Researcher: This site on an Xcc1710-like domain-containing protein mixes hydrophobic side chains with charged ones, across helices, strands and loops. How can a minibinder cover the greasy parts and still satisfy the charges?

Target: MKLQPDAIQGPSITGYGPGWIAVNGEQFHASLVVSSMGQRLDWNVRTFEDLQASHFDALAELGAELVLFGSGDRIRFPQPQWLQTLYARRIGLETMDTQAACRTYNFLAGEGRKVVAALLL

Starting binder: ESEEEYLARQLERYPDNIYAFFAILIRLYGKNPALARRLERFMRRRFRGDPEKYRKFERILRRFRRQFQ

Predicted complex (target, then binder):
């Protein structure tokens, strides 16, 4: 077992603002995925309008019990057909604006839960 | 749709996922305390038959209140 504290807790979202999110102090300026079980990943989607089922299917492979979808500066719900893989694997999904998703991620990750935040900027 | 209708739909979708409940509460934080209290009562009734989940819910709720209130 690795004795590094961040490997036990996973990454934290340490800041956010218009057009950026900081993970463990490093700023990112494009959509991203933050996993309480591992690393920060690129999400490779620019806008809500570019979303497809494949973007959510990729999240199902990360071992989360709950996915937090940050839909940008306002709540925008994903189409139900995009979520079929998550549902089939009994992975929860909750939609909120991106800043709320950052706060929720930190709270649930701090509870030691397997949570993934998929965040549009 | 009203926040209450949204909440009912989400609770039906995730009936036993305690962490989805807290994701919803954090979204409602400071916005609709009457709805938040109703959700807390619903979750207590939901977990009544599962003492482990009930104790876990209460512990997490105390931490939530310290952090978001």
């Amino acid at each position: 077992m690795k004795l590094q504290p961040d490997a036990i807790q996973g990454p934290s979202i340490t800041g956010y603002g218009p057009g950026w999110i900081a993970v463990n102090g490093e700023q990112f300026h494009a959509s991203l995925v933050v996993s309480s079980m591992g690393q920060r990943l690129d999400w490779n989607v620019r806008t809500f309008e570019d979303l497809q089922a494949s973007h959510f299917d990729a999240l199902a492979e990360l071992g989360a019990e709950l996915v937090l979808f940050g839909s940008g500066d306002r709540i925008r719900f994903p189409q139900p057909q995009w979520l079929q893989t998550l549902y089939a694997r009994r992975i929860g999904l909750e939609t909120m604006d991106t800043q709320a998703a950052c706060r929720t991620y930190n709270f649930l990750a701090g509870e030691g839960r397997k949570v993934v935040a998929a965040l549009l900027l | 749709e009203s926040e209450e209708e949204y909440l009912a739909r989400q609770l039906e979708r995730y009936p036993d996922n305690i962490y989805a409940f807290f994701a919803i509460l954090i979204r409602l934080y400071g916005k609709n305390p009457a709805l938040a209290r109703r959700l807390e009562r619903f979750m207590r009734r939901r977990f009544r038959g599962d003492p482990e989940k009930y104790r876990k819910f209460e512990r997490i709720l105390r931490r939530f209140r310290r952090q978001f209130q």

Modeller: Every structure and outcome here is computed, not measured. Each round edits the best design so far, the parent. The starting binder has no reliably predicted placement on the target.

Researcher: What does Y19E do, in the binder's second helix?

Modeller: It is predicted to be deleterious. It trades an aromatic ring for a negative charge, but neither version docks convincingly, so contacts cannot say why.

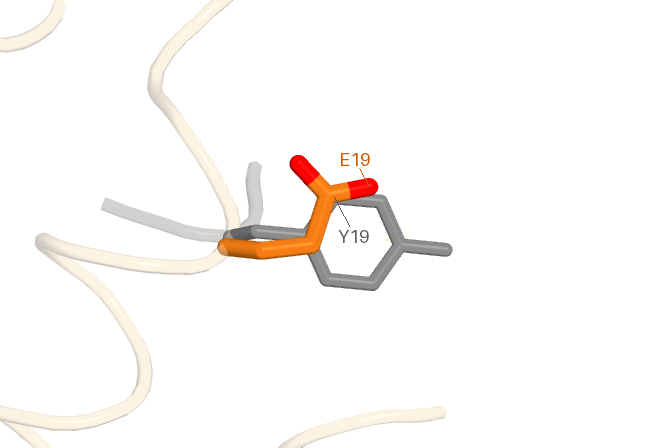
Y19E, with the old binder overlaid on the new pose, has no target residue near enough to draw; close-ups show old side chains gray, new ones orange and target residues blue. In every panel, a dashed line is a polar contact in that particular model; the discussion ignores those that don't recur across predictions.

Researcher: And Y19R, with Q10Y in the first helix?

Modeller: The pair is predicted to bind more weakly. Placement remains uncertain, and neither edit can be singled out.

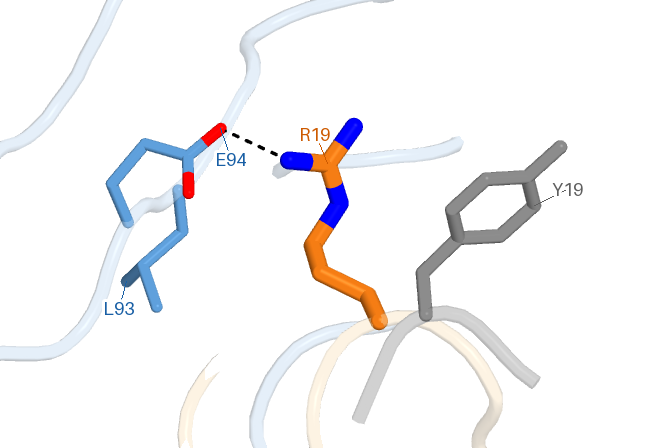
Y19R, with the old binder overlaid on the new pose, and target L93 and E94.

Researcher: What about Q67E, in the fourth helix?

Modeller: The modelled interface improves, and this becomes the parent. The binder now has a defined pose, with E67 against target F107. Glutamate resembles glutamine in size, so its charge may be responsible, though touching a ring does not explain that.

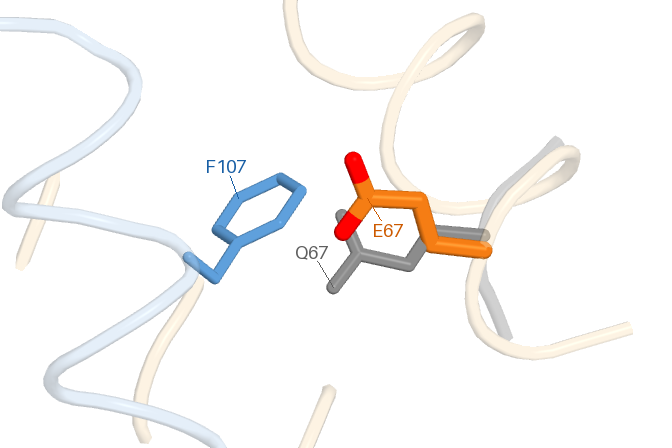
Q67E with target F107.

Researcher: How does A23R fare, in the second helix?

Modeller: It is predicted to be severely damaging. Binder A23 rests against target E94. Arginine could in principle pair with that acid, yet the pose becomes unreliable, suggesting too little room.

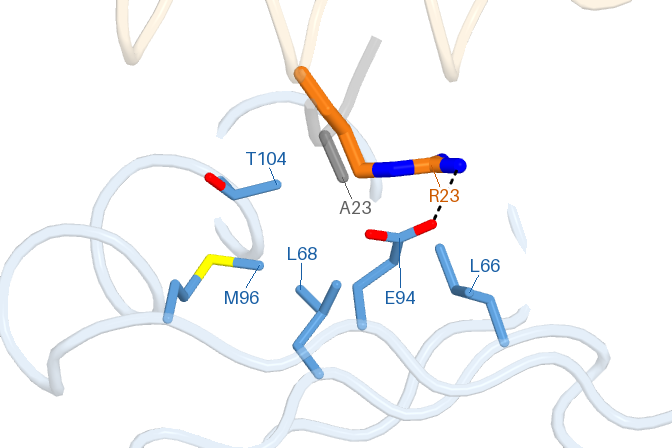
A23R with target L66, L68, E94, M96 and T104.

Researcher: And R59K, in the fourth helix?

Modeller: It is predicted to destabilize the complex. Binder R59 forms a salt bridge with target E111, whereas the lysine variant has no dependable placement. Arginine's reach and broad hydrogen-bonding head probably matter beyond its charge.

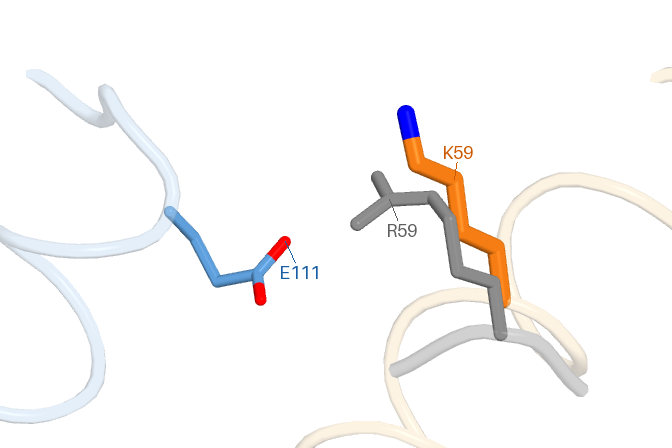
R59K with target E111.

Researcher: What happens with A23G?

Modeller: The modelled interface deteriorates sharply, and the pose is again uncertain. Glycine removes the methyl that meets target E94 and can loosen a helix. Together with A23R, this suggests a snug spot for a small, helix-friendly residue.

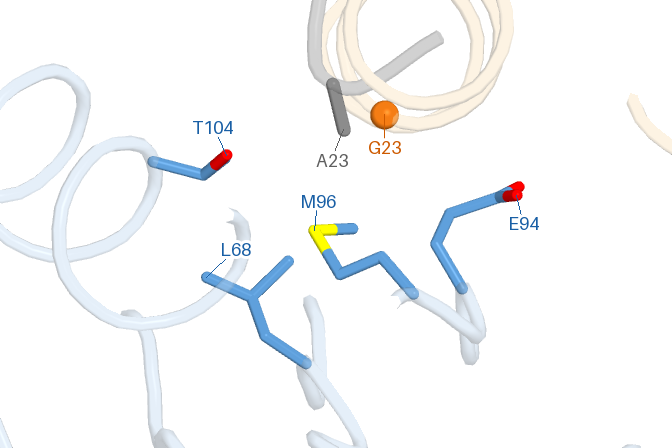
A23G with target L68, E94, M96 and T104.

Researcher: And E67A?

Modeller: It is predicted to bind much more weakly. Alanine drops both the charge and the length that reaches target F107, and no clear pose remains. Either loss could matter.

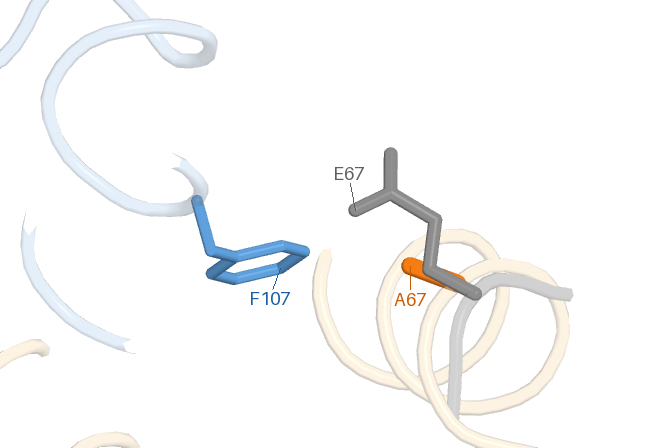
E67A with target F107.

Researcher: What does F22D do, in the second helix?

Modeller: It is predicted to be strongly deleterious. Binder F22 only grazes target F107, yet with aspartate the docking is unresolved. A charge may be costly in these hydrophobic surroundings, or the ring may support the binder's fold.

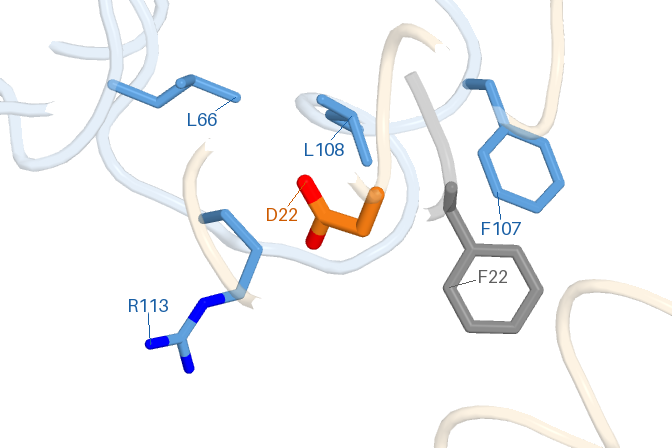
F22D, overlaid on the earlier pose, with target L66, F107, L108 and R113.

Researcher: And R63K, in the fourth helix?

Modeller: The modelled interface deteriorates. Binder R63 lies against target F107, G110 and E111, hydrogen-bonds to the F107 backbone and forms a salt bridge with E111. Lysine leaves the pose in doubt, probably because one amine cannot do all those jobs.

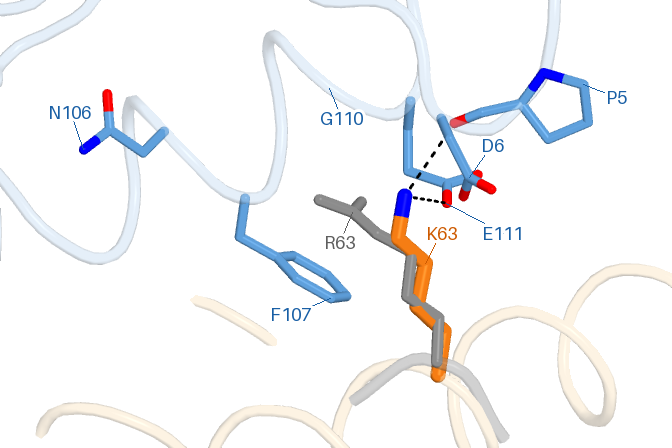
R63K with target P5, D6, N106, F107, G110 and E111.

Researcher: What about Q10L, with Y29R in the second helix?

Modeller: Together they are predicted to be damaging, and placement becomes unclear. Binder Q10 hydrogen-bonds to target E94 and the L93 backbone, which leucine's side chain cannot do. Binder Y29 has no consistent target contact, but its replacement could still contribute.

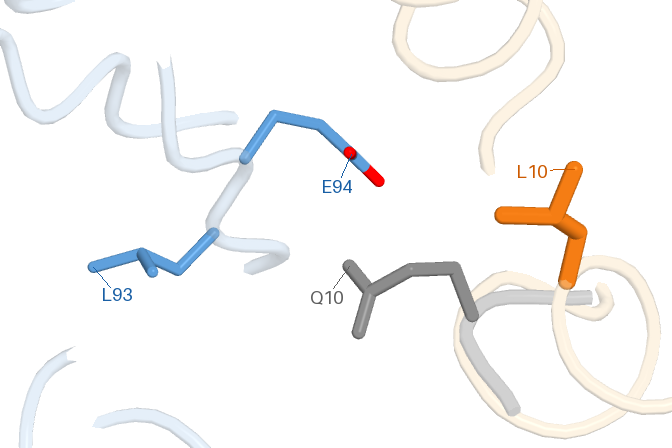
Q10L, overlaid on the earlier pose, with target L93 and E94.

Researcher: And R13P, in the first helix?

Modeller: It is predicted to bind more weakly, without a trustworthy pose. Binder R13 leans on target Y87 and hydrogen-bonds to it. Proline lacks that reach and may also distort the helix.

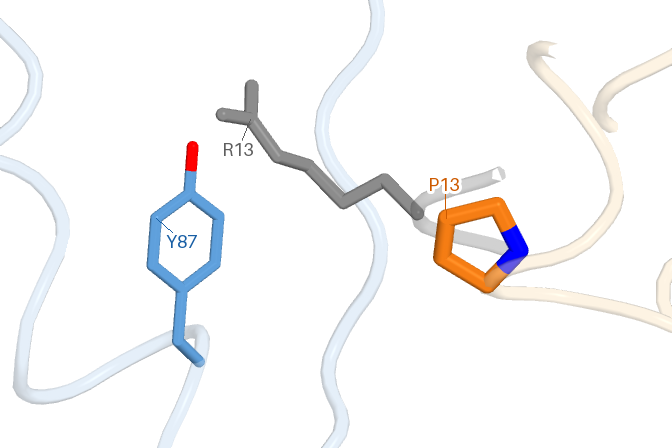
R13P with target Y87.

Researcher: How do E58L and E67Q fare, both in the fourth helix?

Modeller: They are predicted to destabilize the complex. Binder E58 makes no lasting target contact, while E67 meets target F107. The pose turns uncertain, as it is with Q67 at the start, though E58L may share the blame.

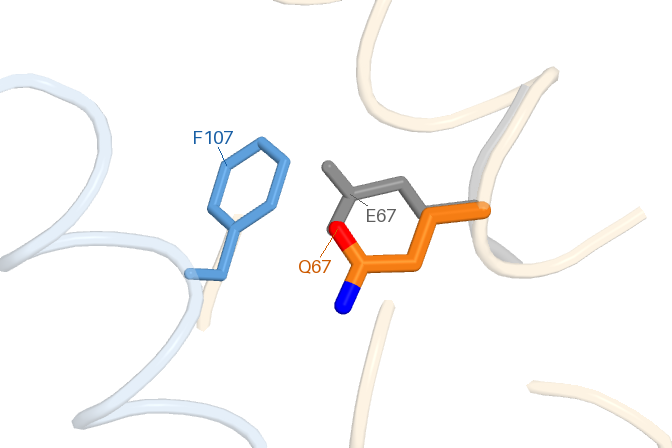
E67Q with target F107.

Researcher: And A20I, in the second helix?

Modeller: It is predicted to be beneficial and joins Q67E in the parent. Binder A20 brushes target L66 and E94, while isoleucine brushes only E94, so contacts leave the gain unexplained.

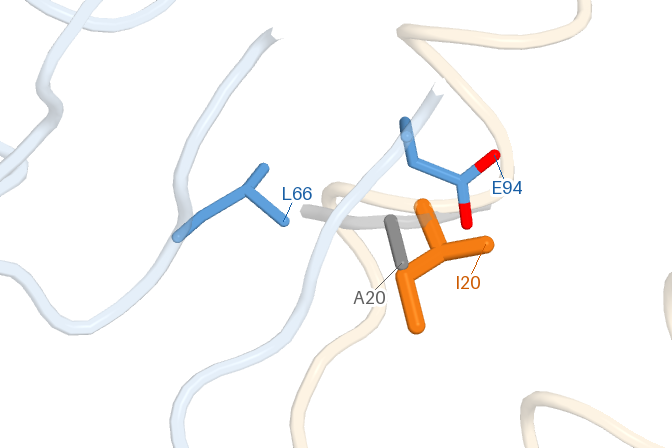
A20I with target L66 and E94.

Researcher: What about Q10T, with I24H in the second helix?

Modeller: The modelled interface improves greatly, and both edits are kept. Binder I24 only skims target E94, whereas H24 hydrogen-bonds to it, plausibly giving that acid a better partner. Binder Q10 lightly touches target L93 and E94 in the outgoing parent, and T10 just E94.

The first helix also changes partners. Binder Y6 trades its packing on target E94 for I75 and F77, gaining a hydrogen bond to the T95 backbone, while binder Y14 leaves target R90 and I91. Neither edit alone can take the credit.

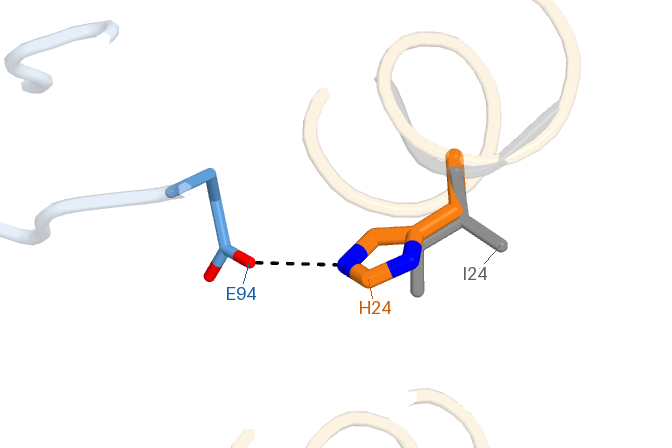
I24H with target E94.

Researcher: And F68I, in the fourth helix?

Modeller: It is predicted to be neutral, so the parent stays. Binder F68 covers target R103 and F107. Isoleucine keeps only F107, and binder E67 loses its contact with that ring. A smaller hydrophobic side chain apparently suffices.

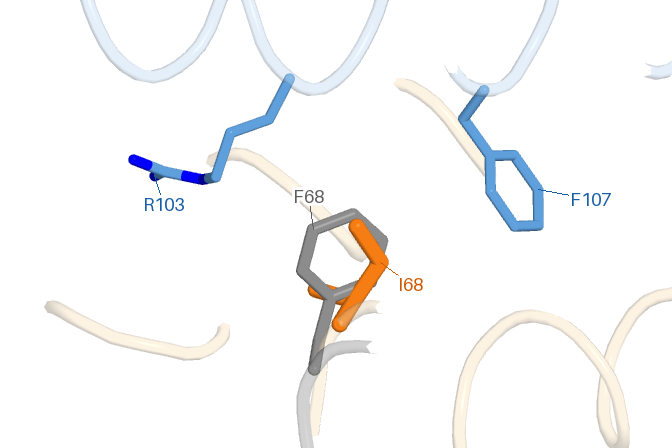
F68I with target R103 and F107.

Researcher: What do I20H and E67L do?

Modeller: They are predicted to be severely damaging, despite added contacts. Binder I20 sits against target L66 and E94 in this parent. Histidine keeps both, adds G92 and hydrogen-bonds to E94. Binder L67 keeps target F107 and adds target D6.

Elsewhere, binder Y14 gains target G92 and binder A23 gains E94, but binder Y6 loses target I75, and binder K56 approaches the like-charged target R113. That repulsion, a polar ring beside L66 or the lost charge at binder position 67 could each contribute.

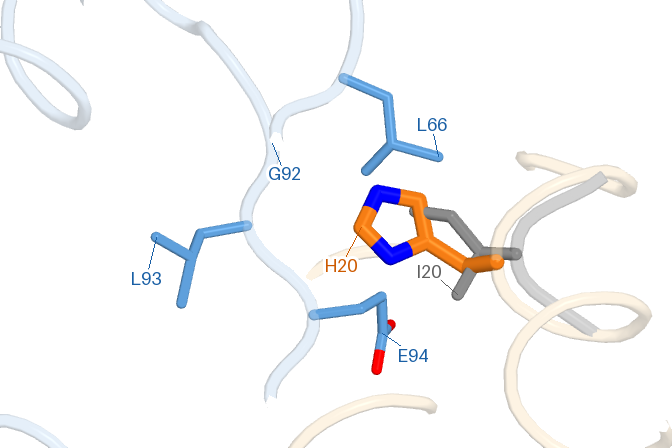
I20H with target L66, G92, L93 and E94.

Researcher: Which design comes out best overall?

Modeller: The one carrying Q10T, A20I, I24H and Q67E. It has a confidently modelled interface and is predicted to bind much more tightly than the start.

Final binder: ESEEEYLARTLERYPDNIYIFFAHLIRLYGKNPALARRLERFMRRRFRGDPEKYRKFERILRRFRREFQ

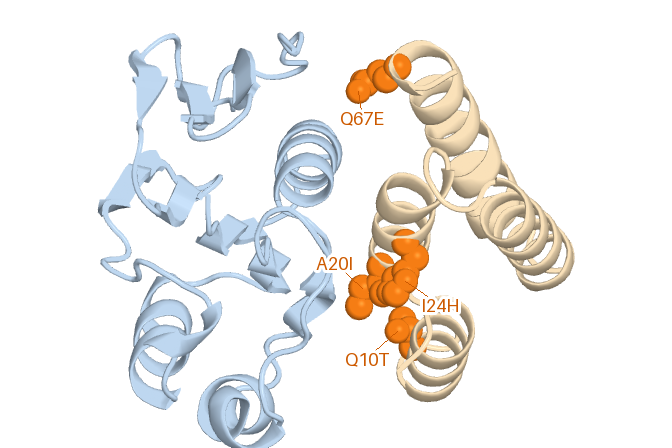
The final complex, with the target pale blue, the binder pale orange and side chains that differ from the start as orange spheres.

Researcher: So what does this target want from a binder?

Modeller: The predictions favor hydrophobic cover around target F107, supplied by binder F22, I26, I60, F64 and F68, with isoleucine tolerated at 68. Glutamate is favored at neighbouring 67. Target E111 is best met by arginines at binder 59 and 63, with binder Y19 packing against target L108, E111 and R113.

Along the target's strands, the favored design puts isoleucine at binder 20 against L66 and E94, alanine at 23, and hydrogen-bonding H24 and Y6 at E94, with T10 accompanying H24. Binder Y6 also covers target I75 and F77, binder R13 meets target Y87, and binder K31 pairs with target D97.

The predictions disfavor lysine at binder 59 or 63, arginine or glycine at 23, aspartate at 22, proline at 13 and giving up glutamate at 67. Extra contacts alone do not guarantee tighter predicted binding.